A minibinder for a YHS domain-containing protein from Thermoprotei

The binder covers a mixed surface on its target, a YHS domain-containing protein from Thermoprotei. A helix presents two leucines beside an arginine, a largely nonpolar patch lies nearby, and another helix offers a histidine.

Target sequence: MAKIVARGSLICPVCKCSLQRLILLGSGKLLKISEVSRKVPLTIYNGLKYYFCCEDCRERFLKNPEYYINESKNVVVCPVCFAERDRGNAIKIEYQSLEVYTCGCPHCEEAFLNDPASFLETIEE

Starting binder, 72 residues: NLLARHSRFWRKYYPPEKVARLERVIRRVMAEHRRRTGDDNPSPAEALAAIRREGPDDQELESAFFAALAQQ

Predicted starting complex, target first:
């Protein structure tokens, strides 16, 4: 079943970083979420998949999953510039039942509204 | 290089003073990289570090840099 998500929204709950952003910084290439999810450590906890920047973060998560889930629950990522923000410091935009959060600069809000589809990805569940 | 690839994008979408600051920082990090390595292709991480030093309180500068990188 296909699901639509914002670019950059796959985060490591331990370091609170967008995994796409990290790979973009390290390699200069923008990989799709589906590509990133195949390259990084993961675990299933309470029926949900969690992804990590490294094995150390996965191990830390496993020792205290609820803590890291709670600590990362308000982290949002701007799909235009990949800025990681607390939800209260981002601009919320509703688009076709999806809540998208931009970093708060005028360009990112305008860019998303002008072409929302270019900042969204389809993933398989 | 980073400047050649992204200056058109920044000039289209950002205020001239922000673009000038960003281009100055990028040009500086390119020159530093060239002195060390012989080419003007610093890593995105190197460039980001320089941008954060230039404007630690100016989140739009960092946002403009990443927006250009993510435009693929």
């Amino acid at each position: 079943m296909a699901k639509i998500v914002a670019r950059g929204s796959l985060i490591c709950p331990v370091c609170k970083c967008s995994l796409q952003r990290l790979i973009l910084l390290g390699s200069g290439k923008l990989l799709k979420i589906s590509e990133v999810s195949r390259k990084v450590p993961l675990t299933i906890y309470n029926g949900l998949k969690y992804y990590f920047c490294c094995e150390d973060c996965r191990e830390r998560f496993l020792k205290n999953p609820e803590y890291y889930i709670n600590e990362s629950k308000n982290v949002v990522v701007c799909p235009v510039c990949f800025a990681e923000r607390d939800r209260g410091n981002a601009i919320k935009i509703e688009y076709q039942s999806l809540e998208v959060y931009t970093c708060g600069c005028p360009h990112c809000e305008e860019a998303f509204l002008n072409d929302p589809a270019s900042f969204l990805e389809t993933i398989e569940e | 290089n980073l400047l050649a690839r992204h200056s058109r994008f920044w000039r289209k979408y950002y205020p001239p003073e922000k673009v000038a600051r960003l281009e100055r920082v990028i040009r500086r990090v390119m020159a530093e990289h060239r002195r060390r390595t012989g080419d003007d292709n610093p890593s995105p991480a190197e460039a980001l570090a320089a941008i954060r030093r230039e404007g630690p309180d100016d989140q739009e500068l960092e946002s403009a840099f990443f927006a250009a990188l993510a435009q693929q």

At the start, binder helix 4 supplies most of the interface, meeting target R21, L24 and L25, the patch from V80 to F82, and R7, R85 and C105. Binder helix 3 also rests on target L25, and the loop after helix 1 reaches target H107. All structures here are predicted, and every outcome is computed from their interfaces rather than measured. Each step applies substitutions to the working design, meaning the best binder so far.

1. Y13S and L69F together rank lower than the starting design. Binder Y13, in helix 1, only grazes target H107, while L69, in helix 4, rests against target L24. Serine removes a ring at one site and phenylalanine adds one at the other. The variant cannot be placed reliably on the target, so its contacts are unknown and the working design stays as it is.

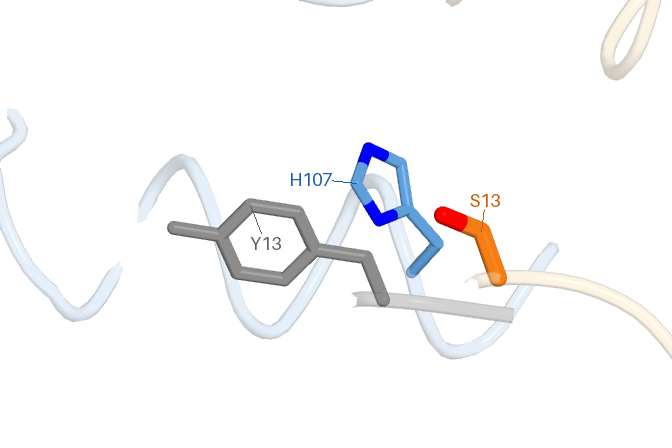
Y13S is shown near target H107, with the old side chain gray, the new one orange and the target blue. Only one of the repeated predictions is pictured each time, with dashes for its possible hydrogen bonds; some don't hold up in repeat predictions, and the text doesn't count them.

2. With Y14T and Q72N, predicted binding is reduced. Binder loop residue Y14 lies against target H107, and the terminal Q72 brushes target L24, G28, K29 and L30. No dependable model of the new complex emerges. Threonine may be too short to replace a ring against histidine, though the shortened terminal side chain could also matter.

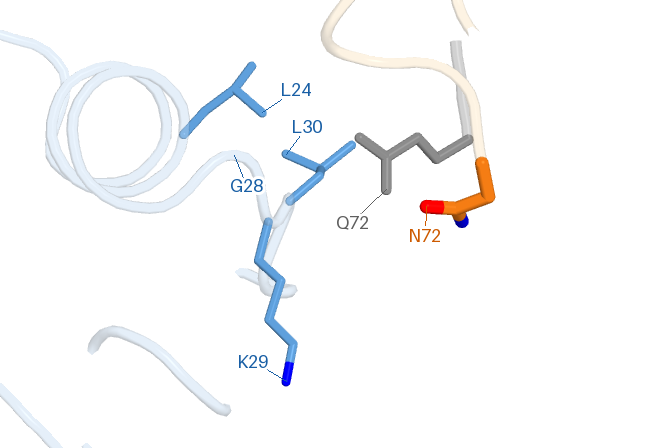
Q72N appears beside target L24, G28, K29 and L30.

3. The pair F9A and A67L is expected to hurt. Binder F9, in helix 1, has no consistent partner on the target, whereas A67, in helix 4, fits against target V80 and C81. Leucine could crowd that close approach, and losing the phenylalanine could loosen the binder's own fold. Both are inferences, since the variant's position is uncertain.

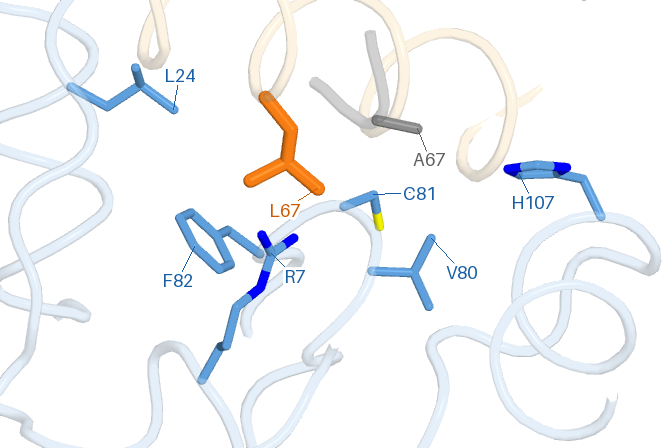
A67L is overlaid on the working design's pose, near target V80, C81 and F82.

4. Combining F9D with L48S gives a design that ranks lower. Binder L48, in helix 3, makes a nonpolar contact with target L25, which a small, polar serine would probably cover poorly. Aspartate meanwhile puts a charge in place of the F9 ring. The prediction settles on no clear arrangement, and the two effects cannot be separated.

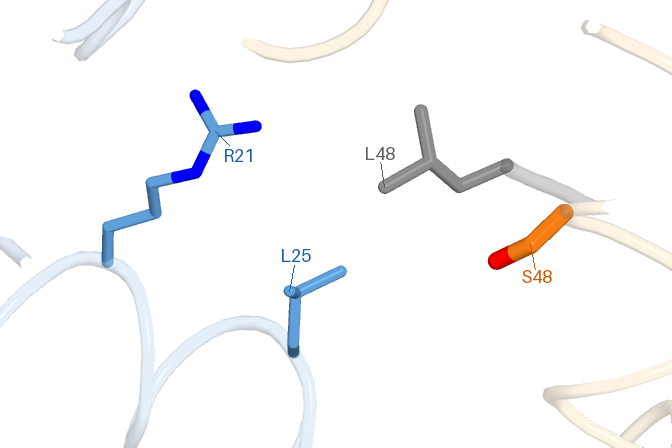
L48S is laid onto the working design's pose beside target R21 and L25.

5. F66Y with A70L reduces predicted binding. Both sites lie in binder helix 4: F66 sits against target R21, L25 and C81, while A70 touches target F82 and hydrogen-bonds through its backbone to target R7. An added hydroxyl may lack a partner here, and leucine may need more room than is available. The new contacts are too uncertain to check either idea.

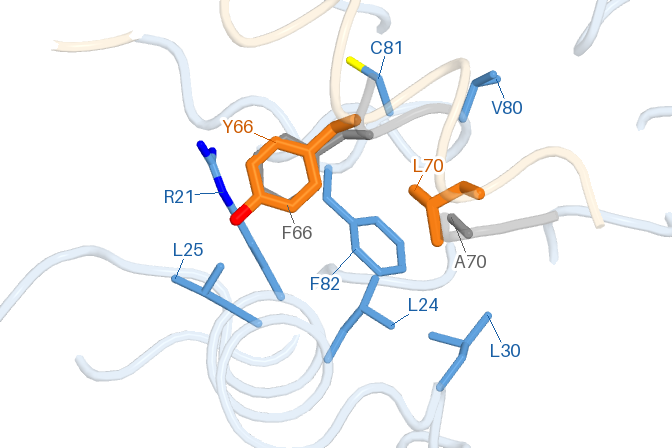
F66Y and A70L are drawn among target residues including R21, L25, C81 and F82.

6. A4G and F9R are expected to hurt as a pair. Neither original residue in binder helix 1 holds a steady contact with the target, and the variant has no reliable placement, so contacts do not explain the result. Glycine generally destabilizes helices, and arginine is a poor stand-in for a nonpolar ring, making an effect on the fold plausible.

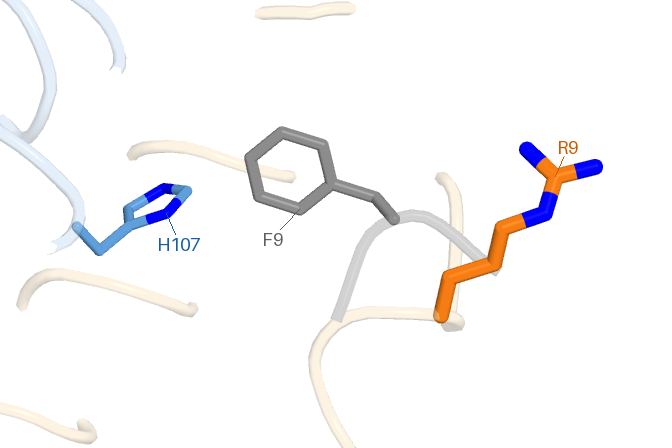
F9R is shown with target H107.

7. The variant carrying E60W and E62Q ranks lower. In binder helix 4, E60 lies against target C105 and E62 forms a salt bridge with target R21. Glutamine keeps roughly the shape of glutamate but lacks the charge that complements arginine, while tryptophan adds considerable bulk. Either could be costly, but how this variant sits is unresolved.

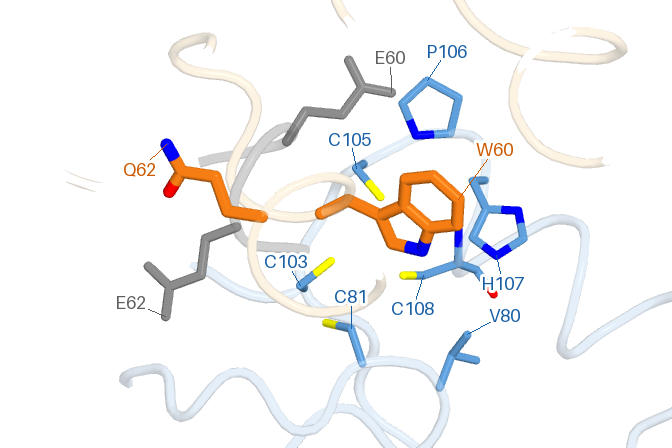
E60W and E62Q are superimposed on the working design's pose, with target C81, C103, C105 and P106 among the residues drawn.

8. Predicted binding is reduced by Y13S together with Y14H. These substitutions remove both binder tyrosines near target H107, where Y14 makes the firmer contact and Y13 a glancing one. A serine and a smaller, more polar ring may cover the target histidine less well, although the model gives no trustworthy view of them.

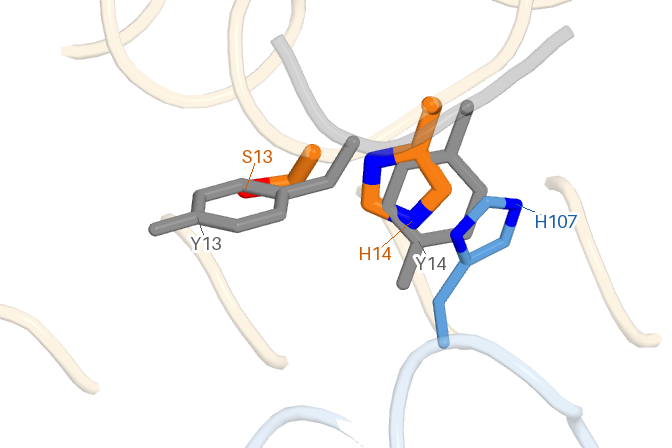
Y13S and Y14H appear next to target H107.

9. Y14F paired with P44A ranks lower. Phenylalanine keeps the ring that binder Y14 sets against target H107 but drops its hydroxyl. Binder P44, in helix 3, only skims target L25, though its rigidity may help shape the start of that helix. With the bound arrangement in doubt, contacts do not reveal which loss matters.

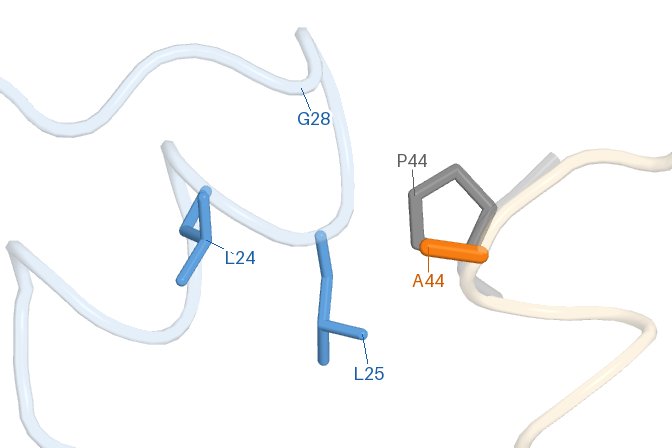
P44A is shown near target L24, L25 and G28.

10. Introducing A45G and A67S is expected to hurt. Binder A45, in helix 3, lightly touches target L25, and A67 meets target V80 and C81. Glycine could make the helix more flexible, while serine brings a hydroxyl to a nonpolar patch. The variant cannot be positioned with confidence, and the starting sequence remains the working design.

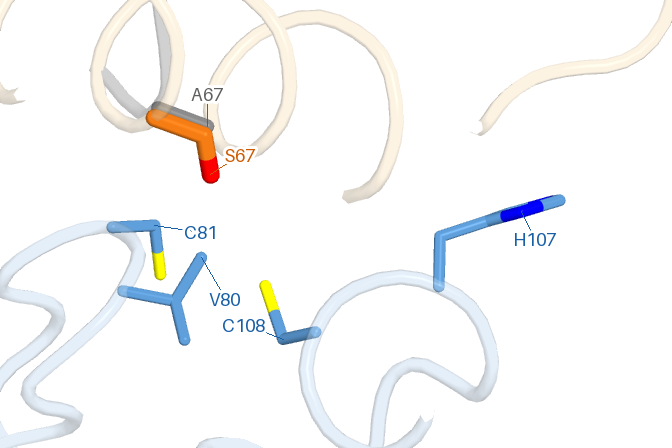
A67S is drawn with target V80, C81, H107 and C108.

11. With Y13N and L48Y, predicted binding is greatly improved. Binder N13 lies against target H107 and hydrogen-bonds to it, where tyrosine made only a marginal contact. Binder Y48 keeps the contact with target L25 and adds a hydrogen bond to target R21. Tyrosine seems well suited to this spot, offering a ring to the leucine and a hydroxyl to the arginine. A close approach between binder R52 and target R21, both positive, also disappears, which probably eases repulsion. Neither substitution can be credited alone, and both enter the working design.

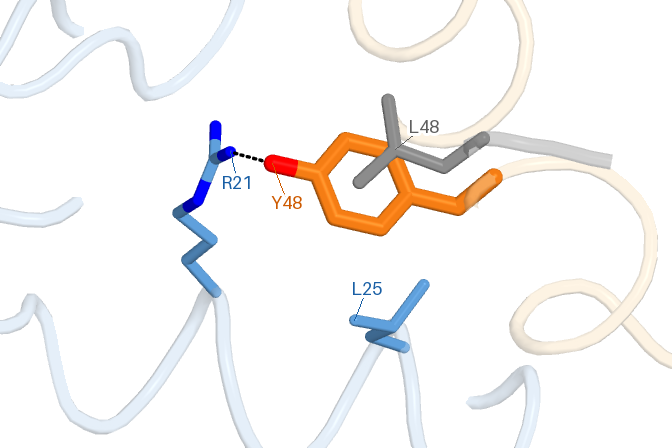
L48Y appears alongside target R21 and L25.

12. E60K and E62Q rank far lower than the new working design. Before the change, binder E60 rests on target C105, and E62 now only brushes target R21. The substitutions remove two negative charges and add a positive one, which may be unwelcome on a helix that meets several target arginines. No reliable complex is available to confirm this, and the pair is dropped.

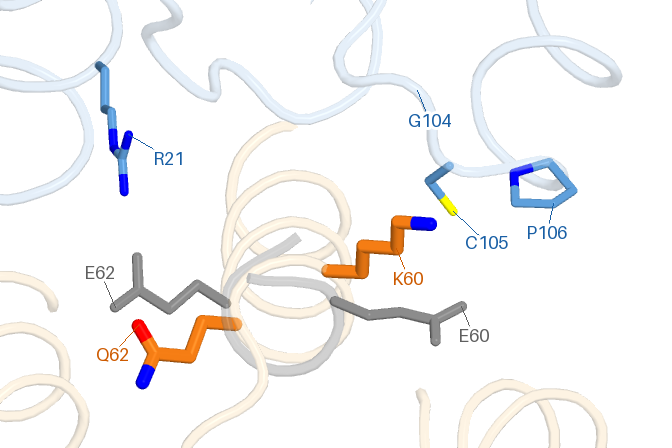
E60K and E62Q are shown with target R21, G104, C105 and P106.

13. E60R combined with F66Q is expected to hurt badly. Arginine reverses the charge of the binder residue beside target C105. Glutamine puts a polar amide where binder F66 covers target R21, L25 and C81. Lost nonpolar contact and poorer charge matching are both reasonable explanations, but the variant's placement is too uncertain to show either.

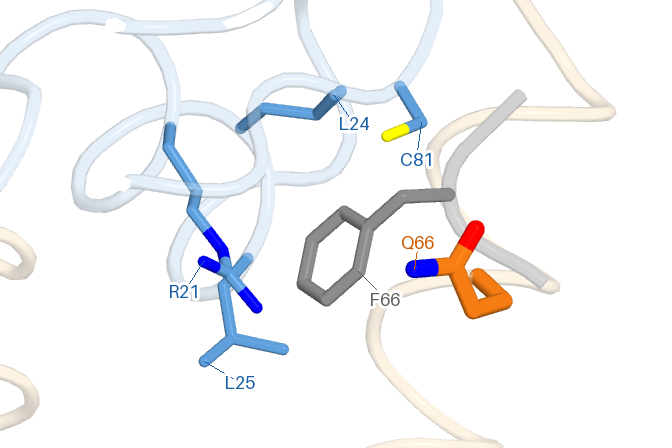
F66Q is drawn near target R21, L24, L25 and C81.

14. After A70S and Q72E, predicted binding is sharply reduced. Binder S70 hydrogen-bonds to target R7 and the backbone of V80, whereas alanine bonded to R7 through its backbone and lay against target F82. In the working design, binder Q72 hydrogen-bonds to the backbone of target G28 and L30 and leans on K29; E72 keeps no steady contact. Binder A67 also loses its contact with target C81. Unlike glutamine, a charged glutamate side chain cannot donate a hydrogen bond, which may explain its release from the target loop. The extra bond from serine apparently does not offset these losses.

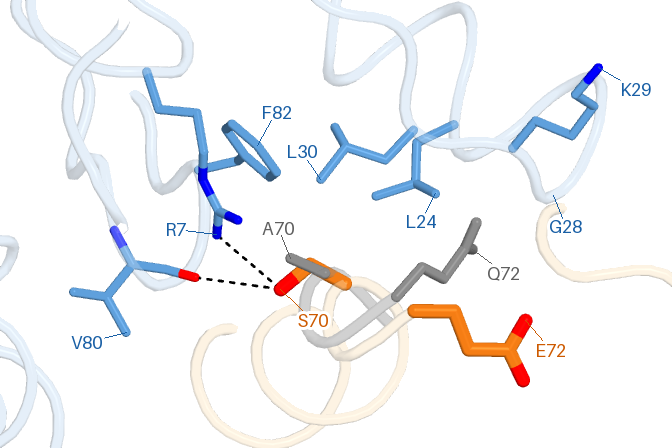
A70S and Q72E appear with target R7, L24, G28, K29, L30, V80 and F82.

15. The E60M and A67M variant ranks lower. Binder M60 only grazes target C105 and H107, where glutamate sat against C105. Binder M67 reaches target V80 and F119 in place of alanine's contact with C81. Elsewhere, binder Y14 gains a hydrogen bond to target H107 and F66 gains contact with target F82, but binder F9 and N13 both lose their hold on H107, including the N13 hydrogen bond. The methionines seem to shift the interface, with the new contacts worth less than those displaced.

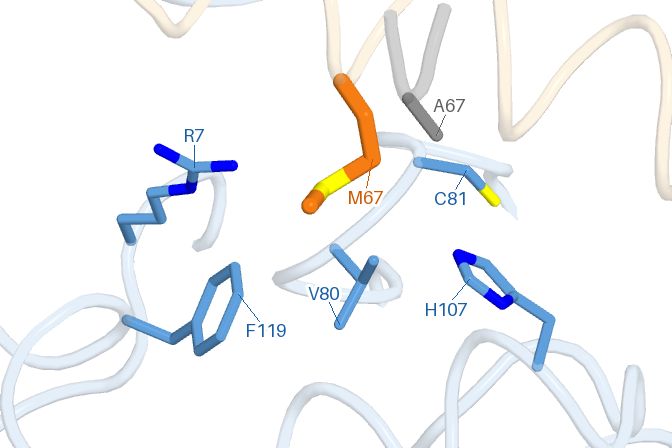
A67M is shown among target R7, V80, C81, H107 and F119.

16. Y14F and L69F together greatly reduce predicted binding. The first removes a hydroxyl from the binder ring against target H107, and the second enlarges the side chain against target L24. The resulting complex is poorly defined. Each substitution also ranks lower with a different partner, in steps 9 and 1 respectively, which suggests a preference for the original residues without isolating either effect.

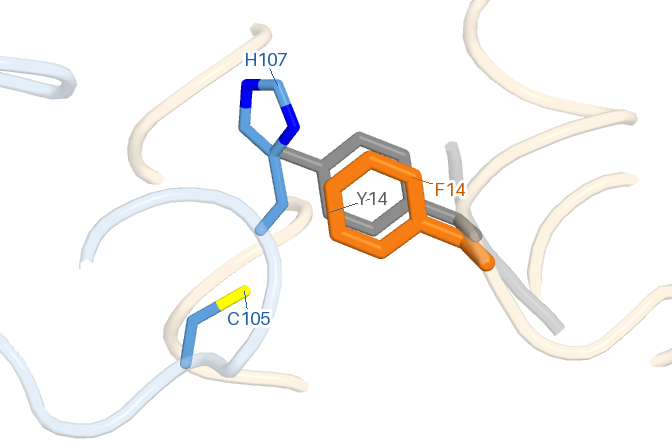
Y14F is overlaid on the working design's pose near target C105 and H107.

17. F9Y and F66I together rank higher. Binder F9 already lies against target H107 in the working design, and Y9 keeps that contact while adding a hydrogen bond. Binder I66 retains the contacts with target L25 and C81 but gives up phenylalanine's contact with R21. Binder E62 regains its salt bridge to target R21, while E60 draws away from target C105. The smaller isoleucine may leave the arginine freer to pair with glutamate while still covering the nonpolar surface. Their separate contributions are unknown, and both substitutions are carried forward.

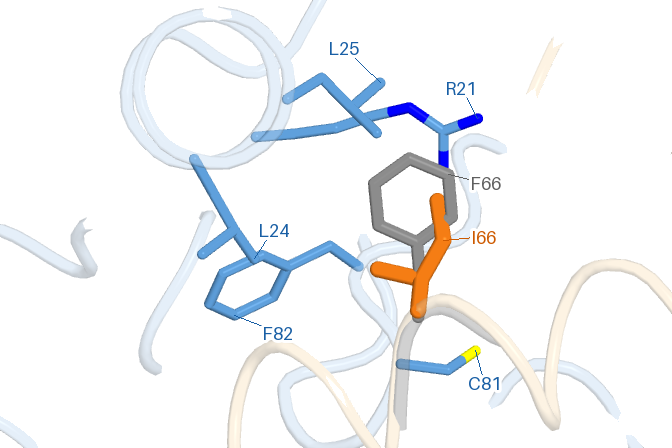
F66I is drawn with target R21, L24, L25, C81 and F82.

18. E60R with S63F is expected to hurt substantially. Binder E60 now has only slight contact with target C105 and P106, while S63, also in helix 4, sits against target C81. A phenylalanine ring may not fit where serine does, and arginine again reverses the charge at binder position 60. The prediction offers no convincing arrangement in which to examine either possibility.

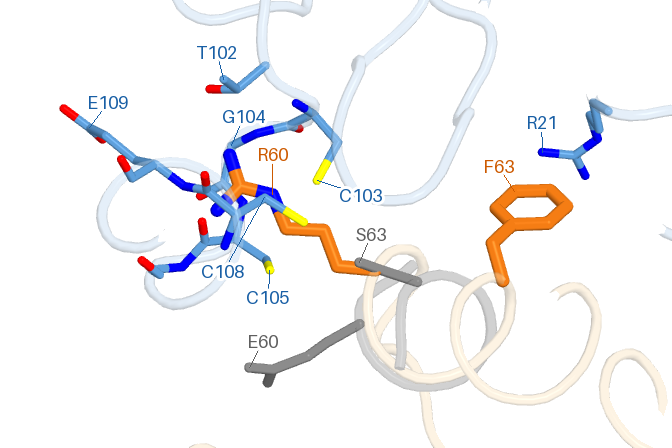
S63F and E60R are laid onto the working design's pose, with target residues including R21, C103, C105 and P106.

19. E60Q and F65Q rank far lower, leaving the working design unchanged. Binder E60 skims target C105 and P106, and F65, in the same helix, hardly meets target L25. Such light contacts do not explain so large a drop, and the variant's own contacts are undetermined. The glutamate may matter for its charge, or the phenylalanine may support the binder's fold.

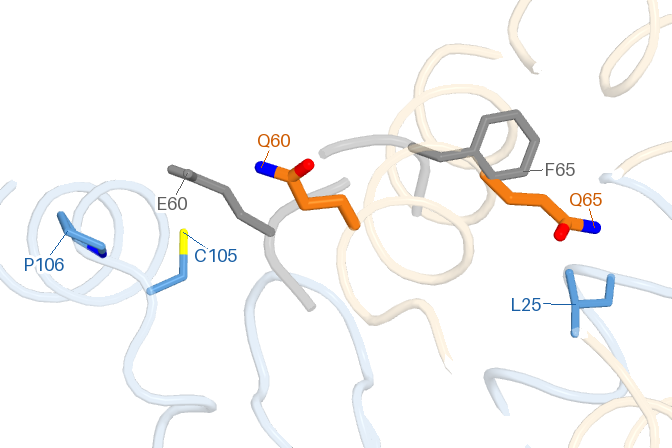
E60Q and F65Q appear with target L25, C105 and P106.

The best design overall comes from step 17. It carries F9Y, Y13N, L48Y and F66I, ranks far higher than the start, and has a confidently predicted interface.

Final binder sequence: NLLARHSRYWRKNYPPEKVARLERVIRRVMAEHRRRTGDDNPSPAEAYAAIRREGPDDQELESAFIAALAQQ

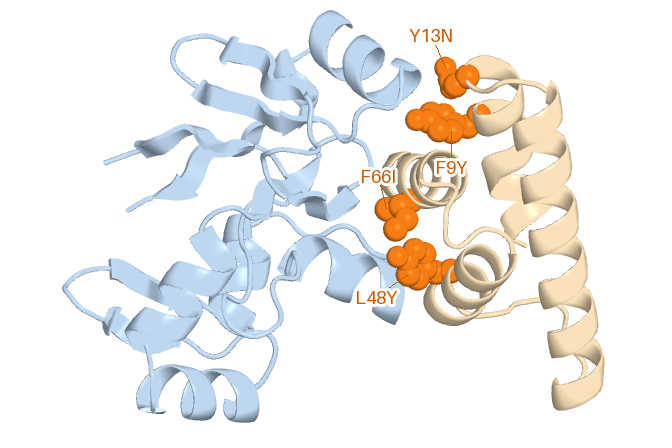
The whole final complex shows the target in pale blue and the binder in pale orange, with side chains that differ from the start as orange spheres.

The predictions favor a binder that combines nonpolar coverage with well-placed polar partners, although the paired substitutions make each single-position preference tentative. Around target H107, they favor tyrosines at binder positions 9 and 14 and asparagine at 13. All three touch the histidine in the final model, with Y9 supplying the hydrogen bond.

On the target helix bearing R21, L24 and L25, the favored binder offers a ring with a hydroxyl at 48, a negative charge at 62, and branched nonpolar side chains at 66 and 69. Binder P44 rests on target L25, and A45 forms a backbone hydrogen bond with it. Small residues at binder 63 and 67 join I66 against target C81. Glutamines complete the interface, with binder Q59 hydrogen-bonding to target R85 and Q72 lying against target L30.

The predictions disfavor combinations that add bulk at binder 63, 67, 69 or 70, put serine at 48, 67 or 70, strip the ring from 9, or place glutamine at 65 or 66. They also favor leaving binder Y14, E60, E62 and Q72 in place, since every variant that replaces one of them ranks lower.